# Fitting a helical minibinder to a bacterial BON domain-containing protein

How does a small protein grip a surface where oily side chains sit among charged ones? Covering nonpolar groups is favorable, but covering a charge strips away water that something must replace. That was the problem at this site on a bacterial BON domain-containing protein, approached with a 75-residue minibinder. All the structures and binding effects here were calculated, and none was measured.

The target sequence: MGMESWKVNSKVKIILNRNWINVPGLLVNTVKDTVCIKGDLAFMGDKVDGHNELAVSSQLRKVEREILALRDIRHVDWRITGWQKKKNRWERKGFKPSGSEEKKKE

The starting binder: NSLIERRIAAIERRFIRRADRLFGKHLKRLDRIEAKMKRTGDKAEAERLANRDGDKVNRKLMRLFREYERAKAAQ

Here is the predicted structure of the unmutated complex.
Amino acid sequence: MGMESWKVNSKVKIILNRNWINVPGLLVNTVKDTVCIKGDLAFMGDKVDGHNELAVSSQLRKVEREILALRDIRHVDWRITGWQKKKNRWERKGFKPSGSEEKKKE
Amino acid sequence: NSLIERRIAAIERRFIRRADRLFGKHLKRLDRIEAKMKRTGDKAEAERLANRDGDKVNRKLMRLFREYERAKAAQ
């Protein structure tokens, strides 16, 4: 009963582009209720500081909410090179020494 | 220099607008493919046409992105 996967993929790419994410570096595949986004994350322009984990997390949460609003989509599987999702945040792989977790101050 | 910054911003806006137009036309073609699929029942043909159109769109987007990169570098 859901939208065809090829139509979902196209709608996801529009969402990504509107949120200043470089689409050519990403692969978007949809199987049933799950959208998989794989590849290299890059932001176009200066609206999102791609070096700031909080800014990236905020932007990707917005994208995820918009994708989950698509009909019959229940999950987004992120496989972004160099990033990992922990609960509700994205973190860079290998850039968080074990000591930083106890001294995370502004 | 604020002039260079304004030129870069304009180049970025132009890329986004052109990409939006490209995707908008793509979605309209996909709607037509879907409507035909619903009339004929031929899902395999619809998927083939949609994937072919998607491949063309991806190539055009890559061209737009390369143009954007060159324009930005030439500033």

In the starting model, the binder's first helix ran along a target helix, from Trp6 and Lys7 past Ile14 to Asn17. Its second helix met target Trp6 at one end and Val23 and Pro24 toward the other. Every substitution was made in the binder, and each mutant was compared with the parent, the best design up to that point.

## Ala19 to Gln, Leu30 to Tyr, Asp31 to Gln and Lys43 to Tyr

These substitutions together sharply reduced predicted binding, and the mutant could not be placed reliably. In the parent, Leu30 had rested on target Trp6 and Asp31 had paired with target Lys7, while Ala19 and Lys43 only grazed the surface. Added bulk and a lost charge were plausible causes, but could not be separated.

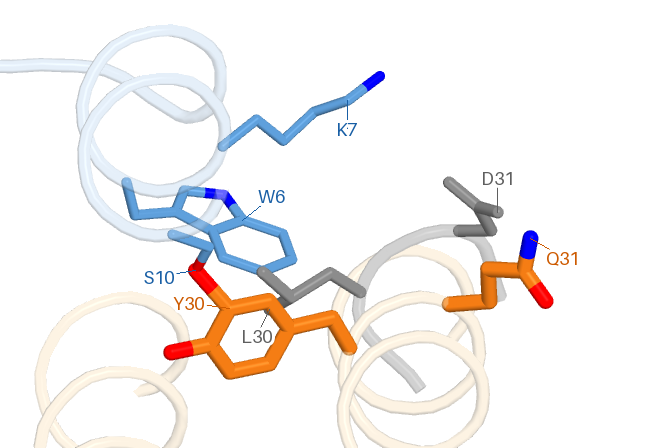
Leu30 to Tyr and Asp31 to Gln near target Trp6, Lys7 and Ser10, with old side chains gray, new ones orange and target residues blue. Only one of the repeated predictions is pictured each time, with dashes for its possible hydrogen bonds; the discussion ignores those that don't recur across predictions.

## Leu30 to Arg

With arginine at position 30, predicted affinity fell. It still lay against target Trp6, but binder Ala50 left that ring and binder Glu34 lost its salt bridge to target Lys7. New contacts farther along the first helix did not compensate. A positive charge so near the lysine may have disturbed this cluster.

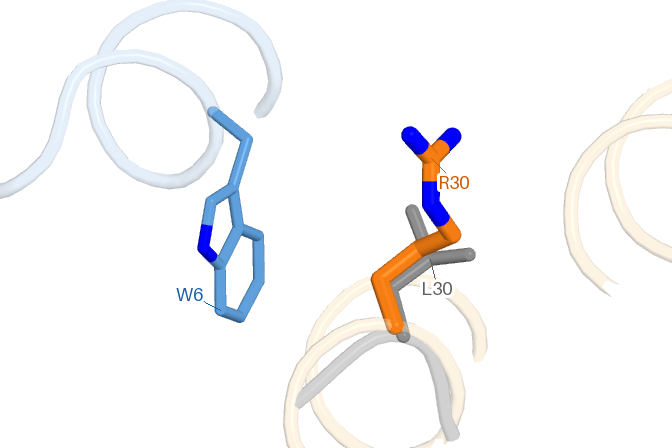
Leu30 to Arg beside target Trp6.

## Leu27 to Lys

Lysine in place of Leu27 was expected to reduce affinity, and no dependable pose emerged. The leucine had covered target Ile14, so the substitution probably put a charge where a nonpolar partner was preferred.

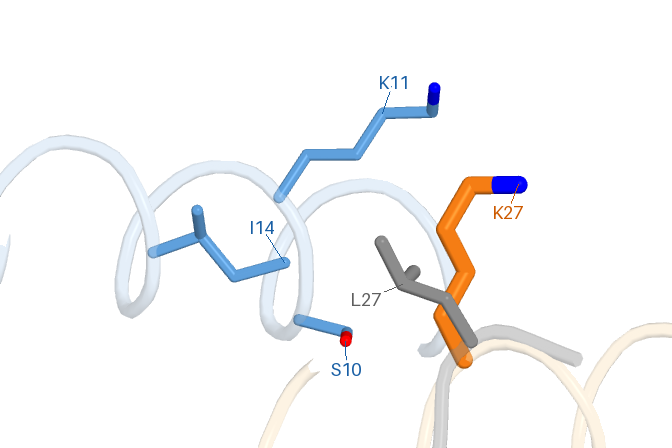
Leu27 to Lys near target Ser10, Lys11 and Ile14.

## Lys43 to Tyr, Gly54 to Asn, Lys56 to Arg and Leu61 to Phe

Predicted binding was greatly improved by this set, and the mutant became the parent. All the substitutions lay in the second helix. Tyr43 settled against target Glu4, which the lysine had only brushed. Asn54 hydrogen-bonded to target Ser10 and Lys13, where glycine had no side chain to offer. Phe61 lay on target Asn17 and Met44, whereas leucine had met Val23 and Pro24. Position 56 stayed off the target. The helix seemed to fit more fully, though no single substitution could be credited.

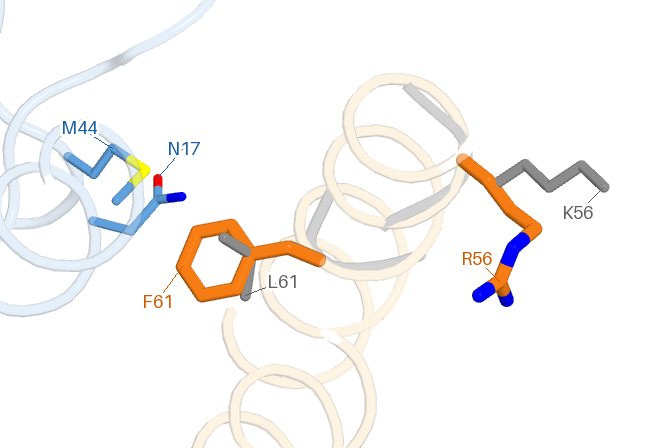
Leu61 to Phe and Lys56 to Arg, with target Asn17 and Met44.

## Asp20 to Trp, Glu34 to Trp, Glu69 to Thr and Lys72 to Tyr

Predicted affinity fell steeply for this mutant, whose position on the target was uncertain. Binder Asp20, Glu34 and Lys72 had formed salt bridges with target Arg18, Lys7 and Asp46, respectively, while Glu69 had been marginal. Neutral aromatic rings could not supply those charges, a likely reason for the loss.

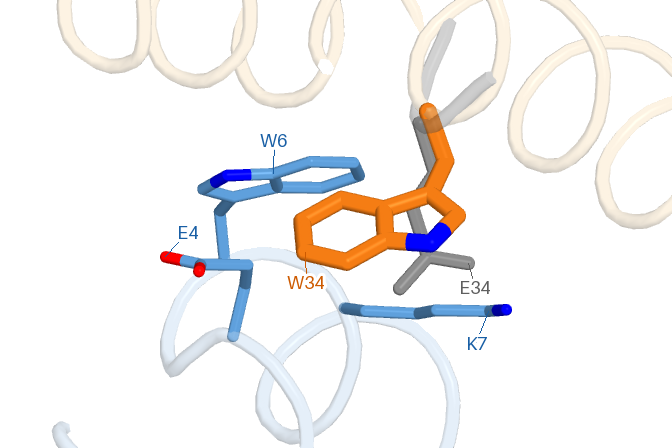
Glu34 to Trp, overlaid on the parent's pose, near target Glu4, Trp6 and Lys7.

## Met37 to Arg

Arginine at position 37 greatly reduced predicted binding. Methionine, on the first helix, had lain against target Glu4. Arginine might have paired with that acid, but the model put it against target Met3. A nearby opposite charge did not guarantee a salt bridge, and the contacts left the size of the loss unexplained.

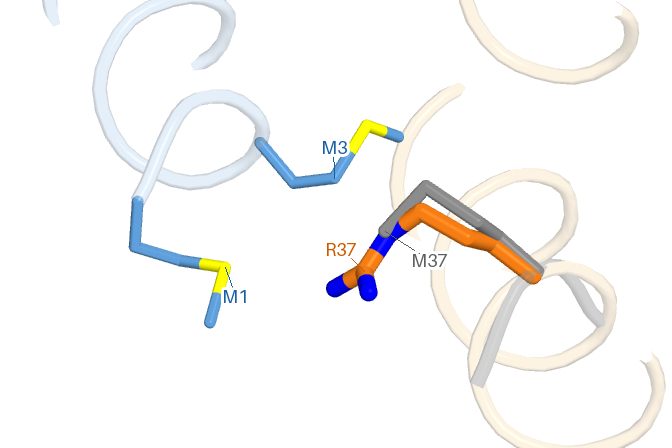
Met37 to Arg with target Met1 and Met3.

## His26 to Asp, Leu30 to Ile, Ala50 to Pro and Phe61 to Asp

This combination was expected to reduce affinity severely. Ile30 and Pro50 still touched target Trp6, and Asp26 was as peripheral as the histidine had been. Asp61, however, met target Pro24 instead of Asn17 and Met44, and binder Glu12 lost its pairing with target Lys47. Proline inside a helix and an acid replacing a packed ring were both plausible liabilities.

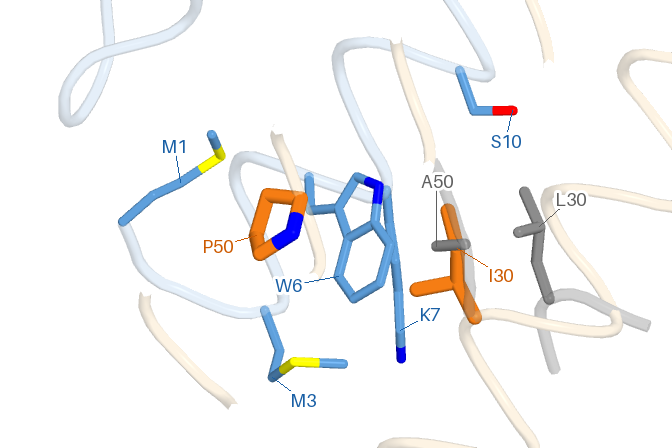
Leu30 to Ile and Ala50 to Pro with target Met1, Met3, Trp6, Lys7 and Ser10.

## Leu30 to Phe, Tyr43 to Lys, Ala46 to Val and Glu47 to Trp

Here predicted affinity dropped far below the parent's, and the modelling gave no trustworthy complex. Binder Leu30, Ala46 and Glu47 had surrounded target Trp6, with Tyr43 nearby on target Glu4. Enlarging the side chains around the tryptophan all at once may have left it too little room.

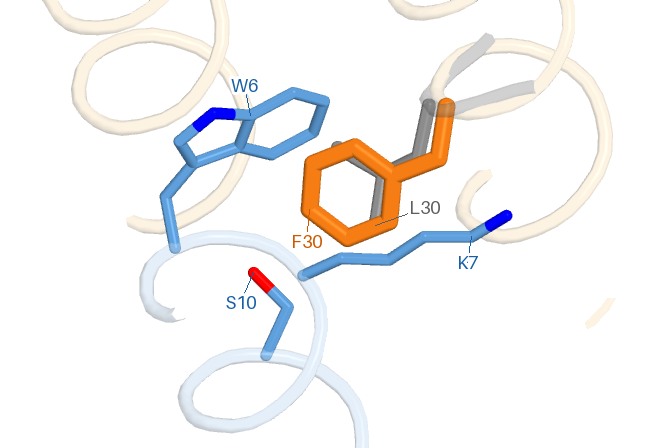
Leu30 to Phe, overlaid on the parent's pose, near target Trp6, Lys7 and Ser10.

## Phe23 to Ile, Leu30 to Asp, Glu34 to Asp and Tyr68 to Phe

A large fall in predicted affinity followed, again without a reliable pose. Phe23 had spanned target Ile14, Asn17 and Arg18, and Tyr68 had touched target Trp20. The mutant gave up the broad ring at 23, put a charge in place of the leucine on target Trp6, and shortened the acid that reached target Lys7. Any of these could have contributed.

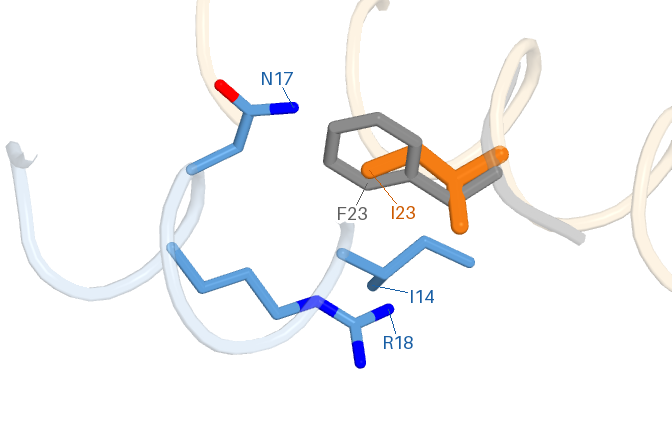
Phe23 to Ile, overlaid on the parent's pose, near target Ile14, Asn17 and Arg18.

## Glu34 to Val

Valine at position 34 was enough to reduce predicted binding drastically and leave the pose in doubt. Glutamate had done double duty, lying along target Trp6 while its carboxylate paired with target Lys7. Short, neutral valine presumably lacked both the reach and the charge.

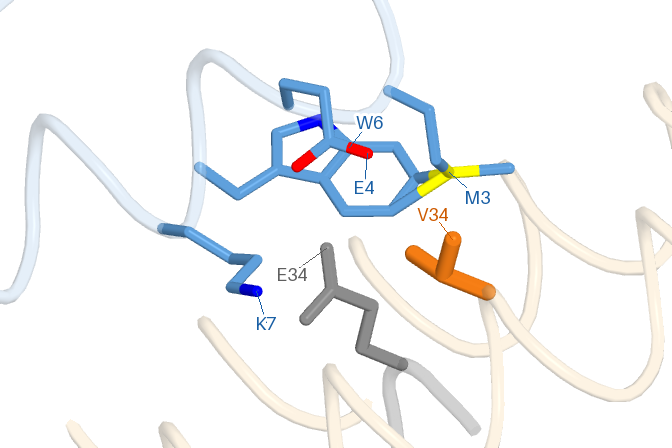
Glu34 to Val near target Met3, Glu4, Trp6 and Lys7.

## Leu27 to Ile, Asn54 to Arg, Phe61 to His and Lys72 to Asn

Predicted binding was much reduced, and the binder shifted on the target. Ile27 kept target Lys11 but exchanged Ile14 for Ser10. Arg54 lost the asparagine's hydrogen bonds, His61 turned from target Asn17 and Met44 to Val23 and Pro24, and Asn72 gave up the link to target Asp46. With the whole pose moving, the cause could not be localized.

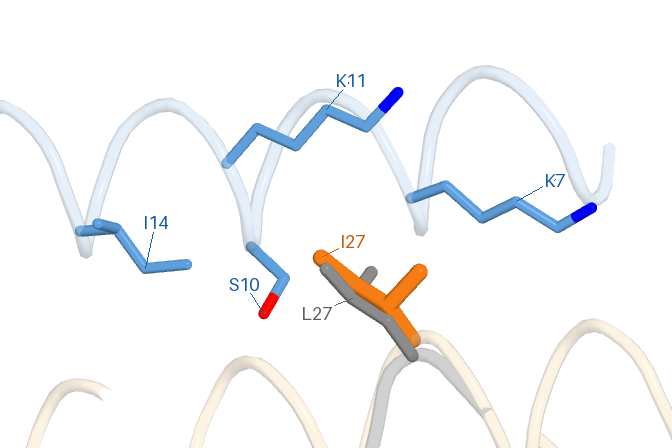
Leu27 to Ile with target Lys7, Ser10, Lys11 and Ile14.

## Asp31 to Tyr

Replacing Asp31 with tyrosine made predicted affinity fall sharply. The ring lay against target Lys7, but the salt bridge was gone, and binder Phe61 lost touch with target Asn17. The lysine appeared to need a countercharge more than a cover.

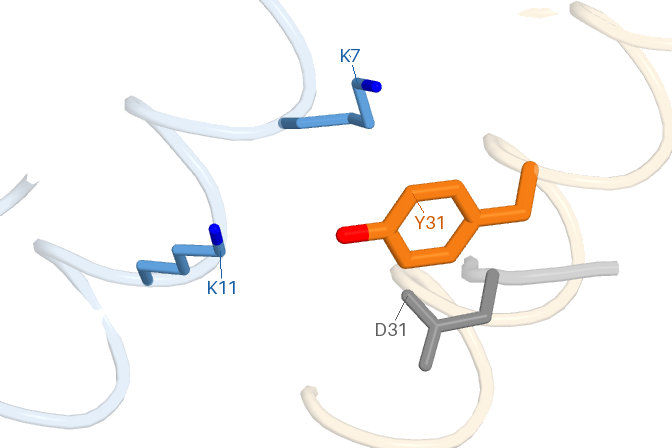
Asp31 to Tyr beside target Lys7 and Lys11.

## Asn58 to Gln

Glutamine at position 58 was expected to enhance affinity, and this mutant became the parent. Asparagine had only skimmed target Lys13 and Asn17. Glutamine hydrogen-bonded to target Asn17 and lay against Val23 and Pro24, while binder Phe65 gained contact with target Gly45. One extra methylene apparently brought the same amide within reach of a partner.

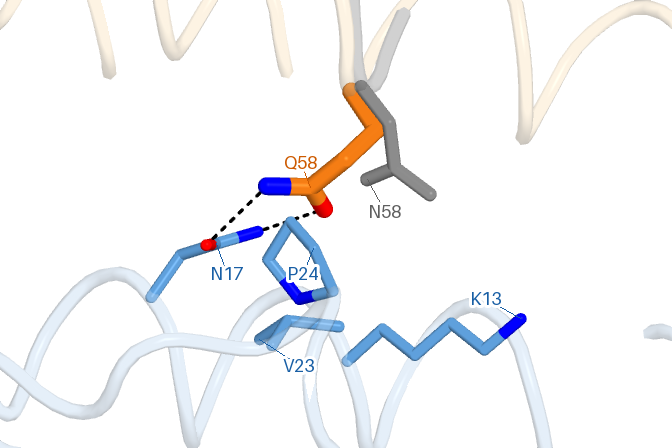
Asn58 to Gln with target Lys13, Asn17, Val23 and Pro24.

## Tyr43 to Lys

Restoring lysine at position 43 left predicted binding essentially unchanged, so tyrosine stayed. A salt bridge to target Glu4 replaced the ring's packing on that residue. Either interaction seemed to serve, suggesting that Tyr43 had not been central to the earlier gain.

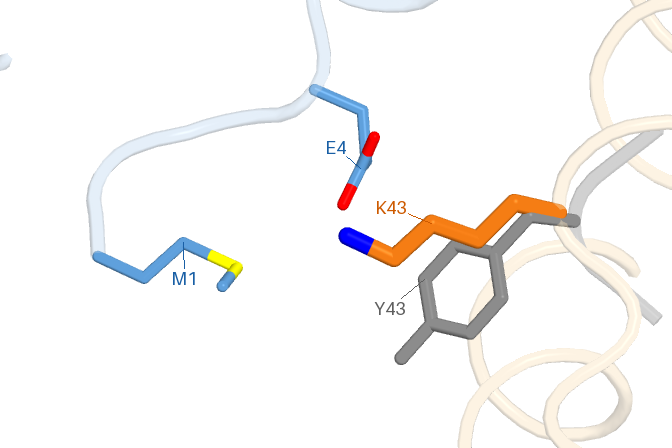
Tyr43 to Lys near target Met1 and Glu4.

## His26 to Met

Predicted affinity held about steady with methionine at position 26, and histidine was retained. In this parent, histidine hydrogen-bonded to target Ser10, whereas methionine only skirted Ser10 and Ile14. Binder Asn54 also traded its bond to target Lys13 for packing on Ser10. These hydrogen bonds may have offered little advantage over bonds to water.

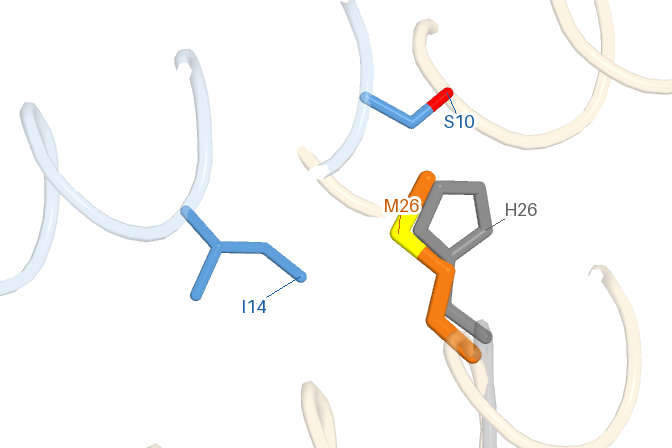
His26 to Met near target Ser10 and Ile14.

## Asn54 to Leu

Leucine at position 54 also made no clear difference to predicted binding and was not adopted. Packing on target Ser10 and Lys13 replaced the hydrogen bond to Lys13, while binder Gln58 moved from target Val23 and Pro24 toward Lys13. Leucine and asparagine are similar in size, so filling the space may have mattered more than polarity.

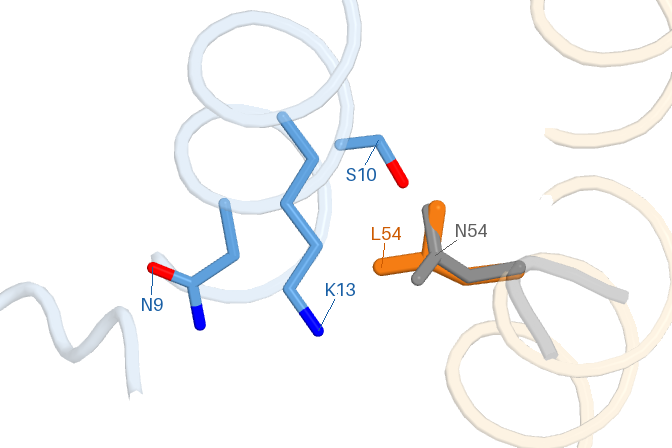
Asn54 to Leu with target Asn9, Ser10 and Lys13.

## Tyr43 to Lys, Asn54 to Gly, Gln58 to Asn and Phe61 to Leu

Returning these positions to their starting residues greatly reduced predicted binding. Lys43, Gly54 and Asn58 made no lasting target contact, and Leu61 went back to target Val23 and Pro24. The first helix also lost packing on target Ser10, Lys11 and Arg18. Since Lys43 alone had been tolerated, the result pointed to positions 54, 58 and 61 as a group.

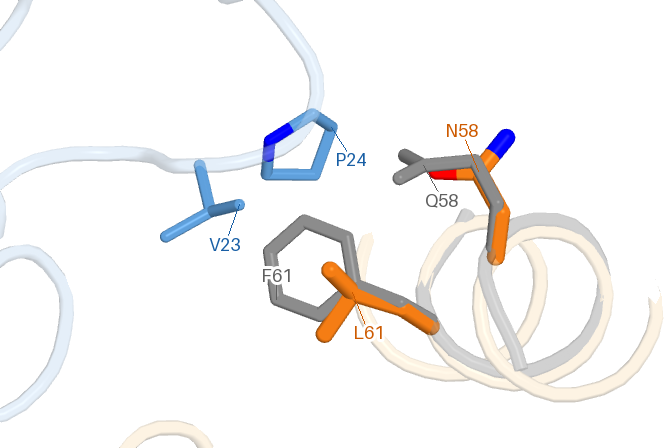
Gln58 to Asn and Phe61 to Leu with target Val23 and Pro24.

## Phe23 to Tyr, Leu27 to Phe, Glu34 to Lys and Glu47 to Ile

Predicted affinity fell heavily with these substitutions. Tyr23 gained a hydrogen bond to target Asn17 but left Arg18, and Phe27 added contact with target Ser10. Lys34 kept target Trp6 but could not pair with Lys7, and Ile47 scarcely reached the tryptophan. Binder Met37 and Tyr43 both left target Glu4. Charge reversal at 34 was a likely contributor, given the valine result.

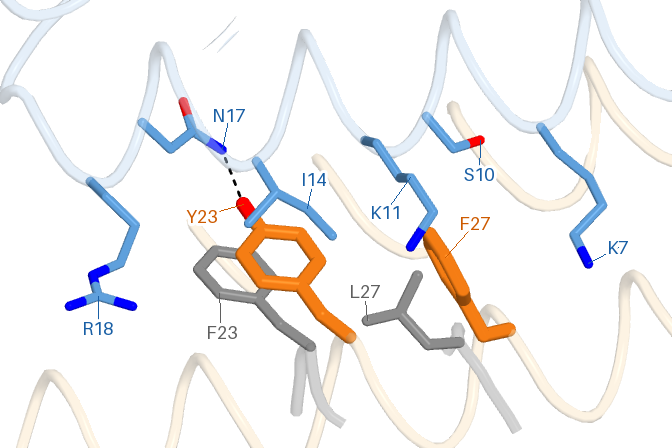
Phe23 to Tyr and Leu27 to Phe with target Lys7, Ser10, Lys11, Ile14, Asn17 and Arg18.

## Tyr68 to Gln

With glutamine at position 68, predicted binding was about the same, and the parent stood. The tyrosine's contact with target Trp20 disappeared, as did binder Lys72's salt bridge to target Asp46 and Gln58's packing on target Val23 and Pro24. Those contacts seemed dispensable in this setting.

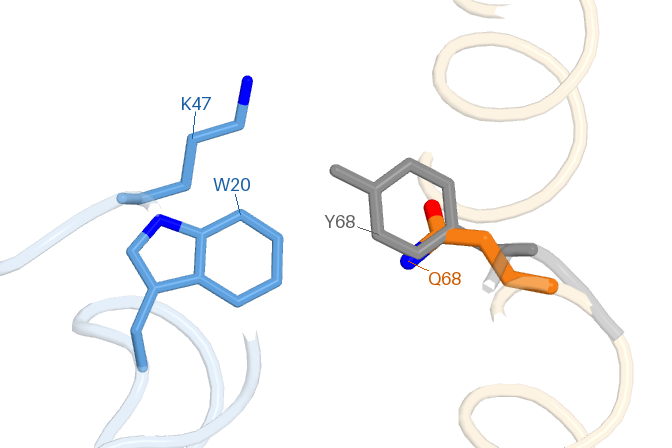
Tyr68 to Gln near target Trp20 and Lys47.

## What this target wants from a binder

The best design carried Lys43 to Tyr, Gly54 to Asn, Lys56 to Arg, Asn58 to Gln and Leu61 to Phe. Its predicted binding was greatly improved over the start, and its interface was modelled with confidence.

The final binder: NSLIERRIAAIERRFIRRADRLFGKHLKRLDRIEAKMKRTGDYAEAERLANRDNDRVQRKFMRLFREYERAKAAQ

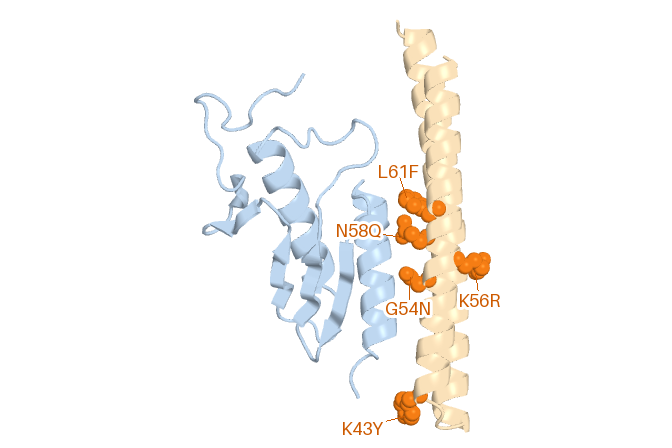
The whole final complex, target pale blue and binder pale orange, with side chains that differ from the start as orange spheres.

On the first helix, the predictions favored acids at binder positions 31 and 34 to meet target Lys7, with nonpolar Leu27 on target Ile14, Leu30 on Trp6 and Met37 on Glu4 and Trp6. Binder Phe23 spanned target Ile14, Asn17 and Arg18, though it was never varied alone.

On the second helix, they favored glutamine at 58, long enough to hydrogen-bond to target Asn17. A medium-sized side chain at 54 and phenylalanine at 61, against target Asn17 and Met44, were supported as part of a group. Binder positions 26, 43 and 68 each tolerated different chemistry.

The predictions argued against removing either acid beside target Lys7 or putting positive charge at binder positions 27, 30 or 37. Less directly, they also disfavored crowding target Trp6 with larger side chains and placing proline in the second helix.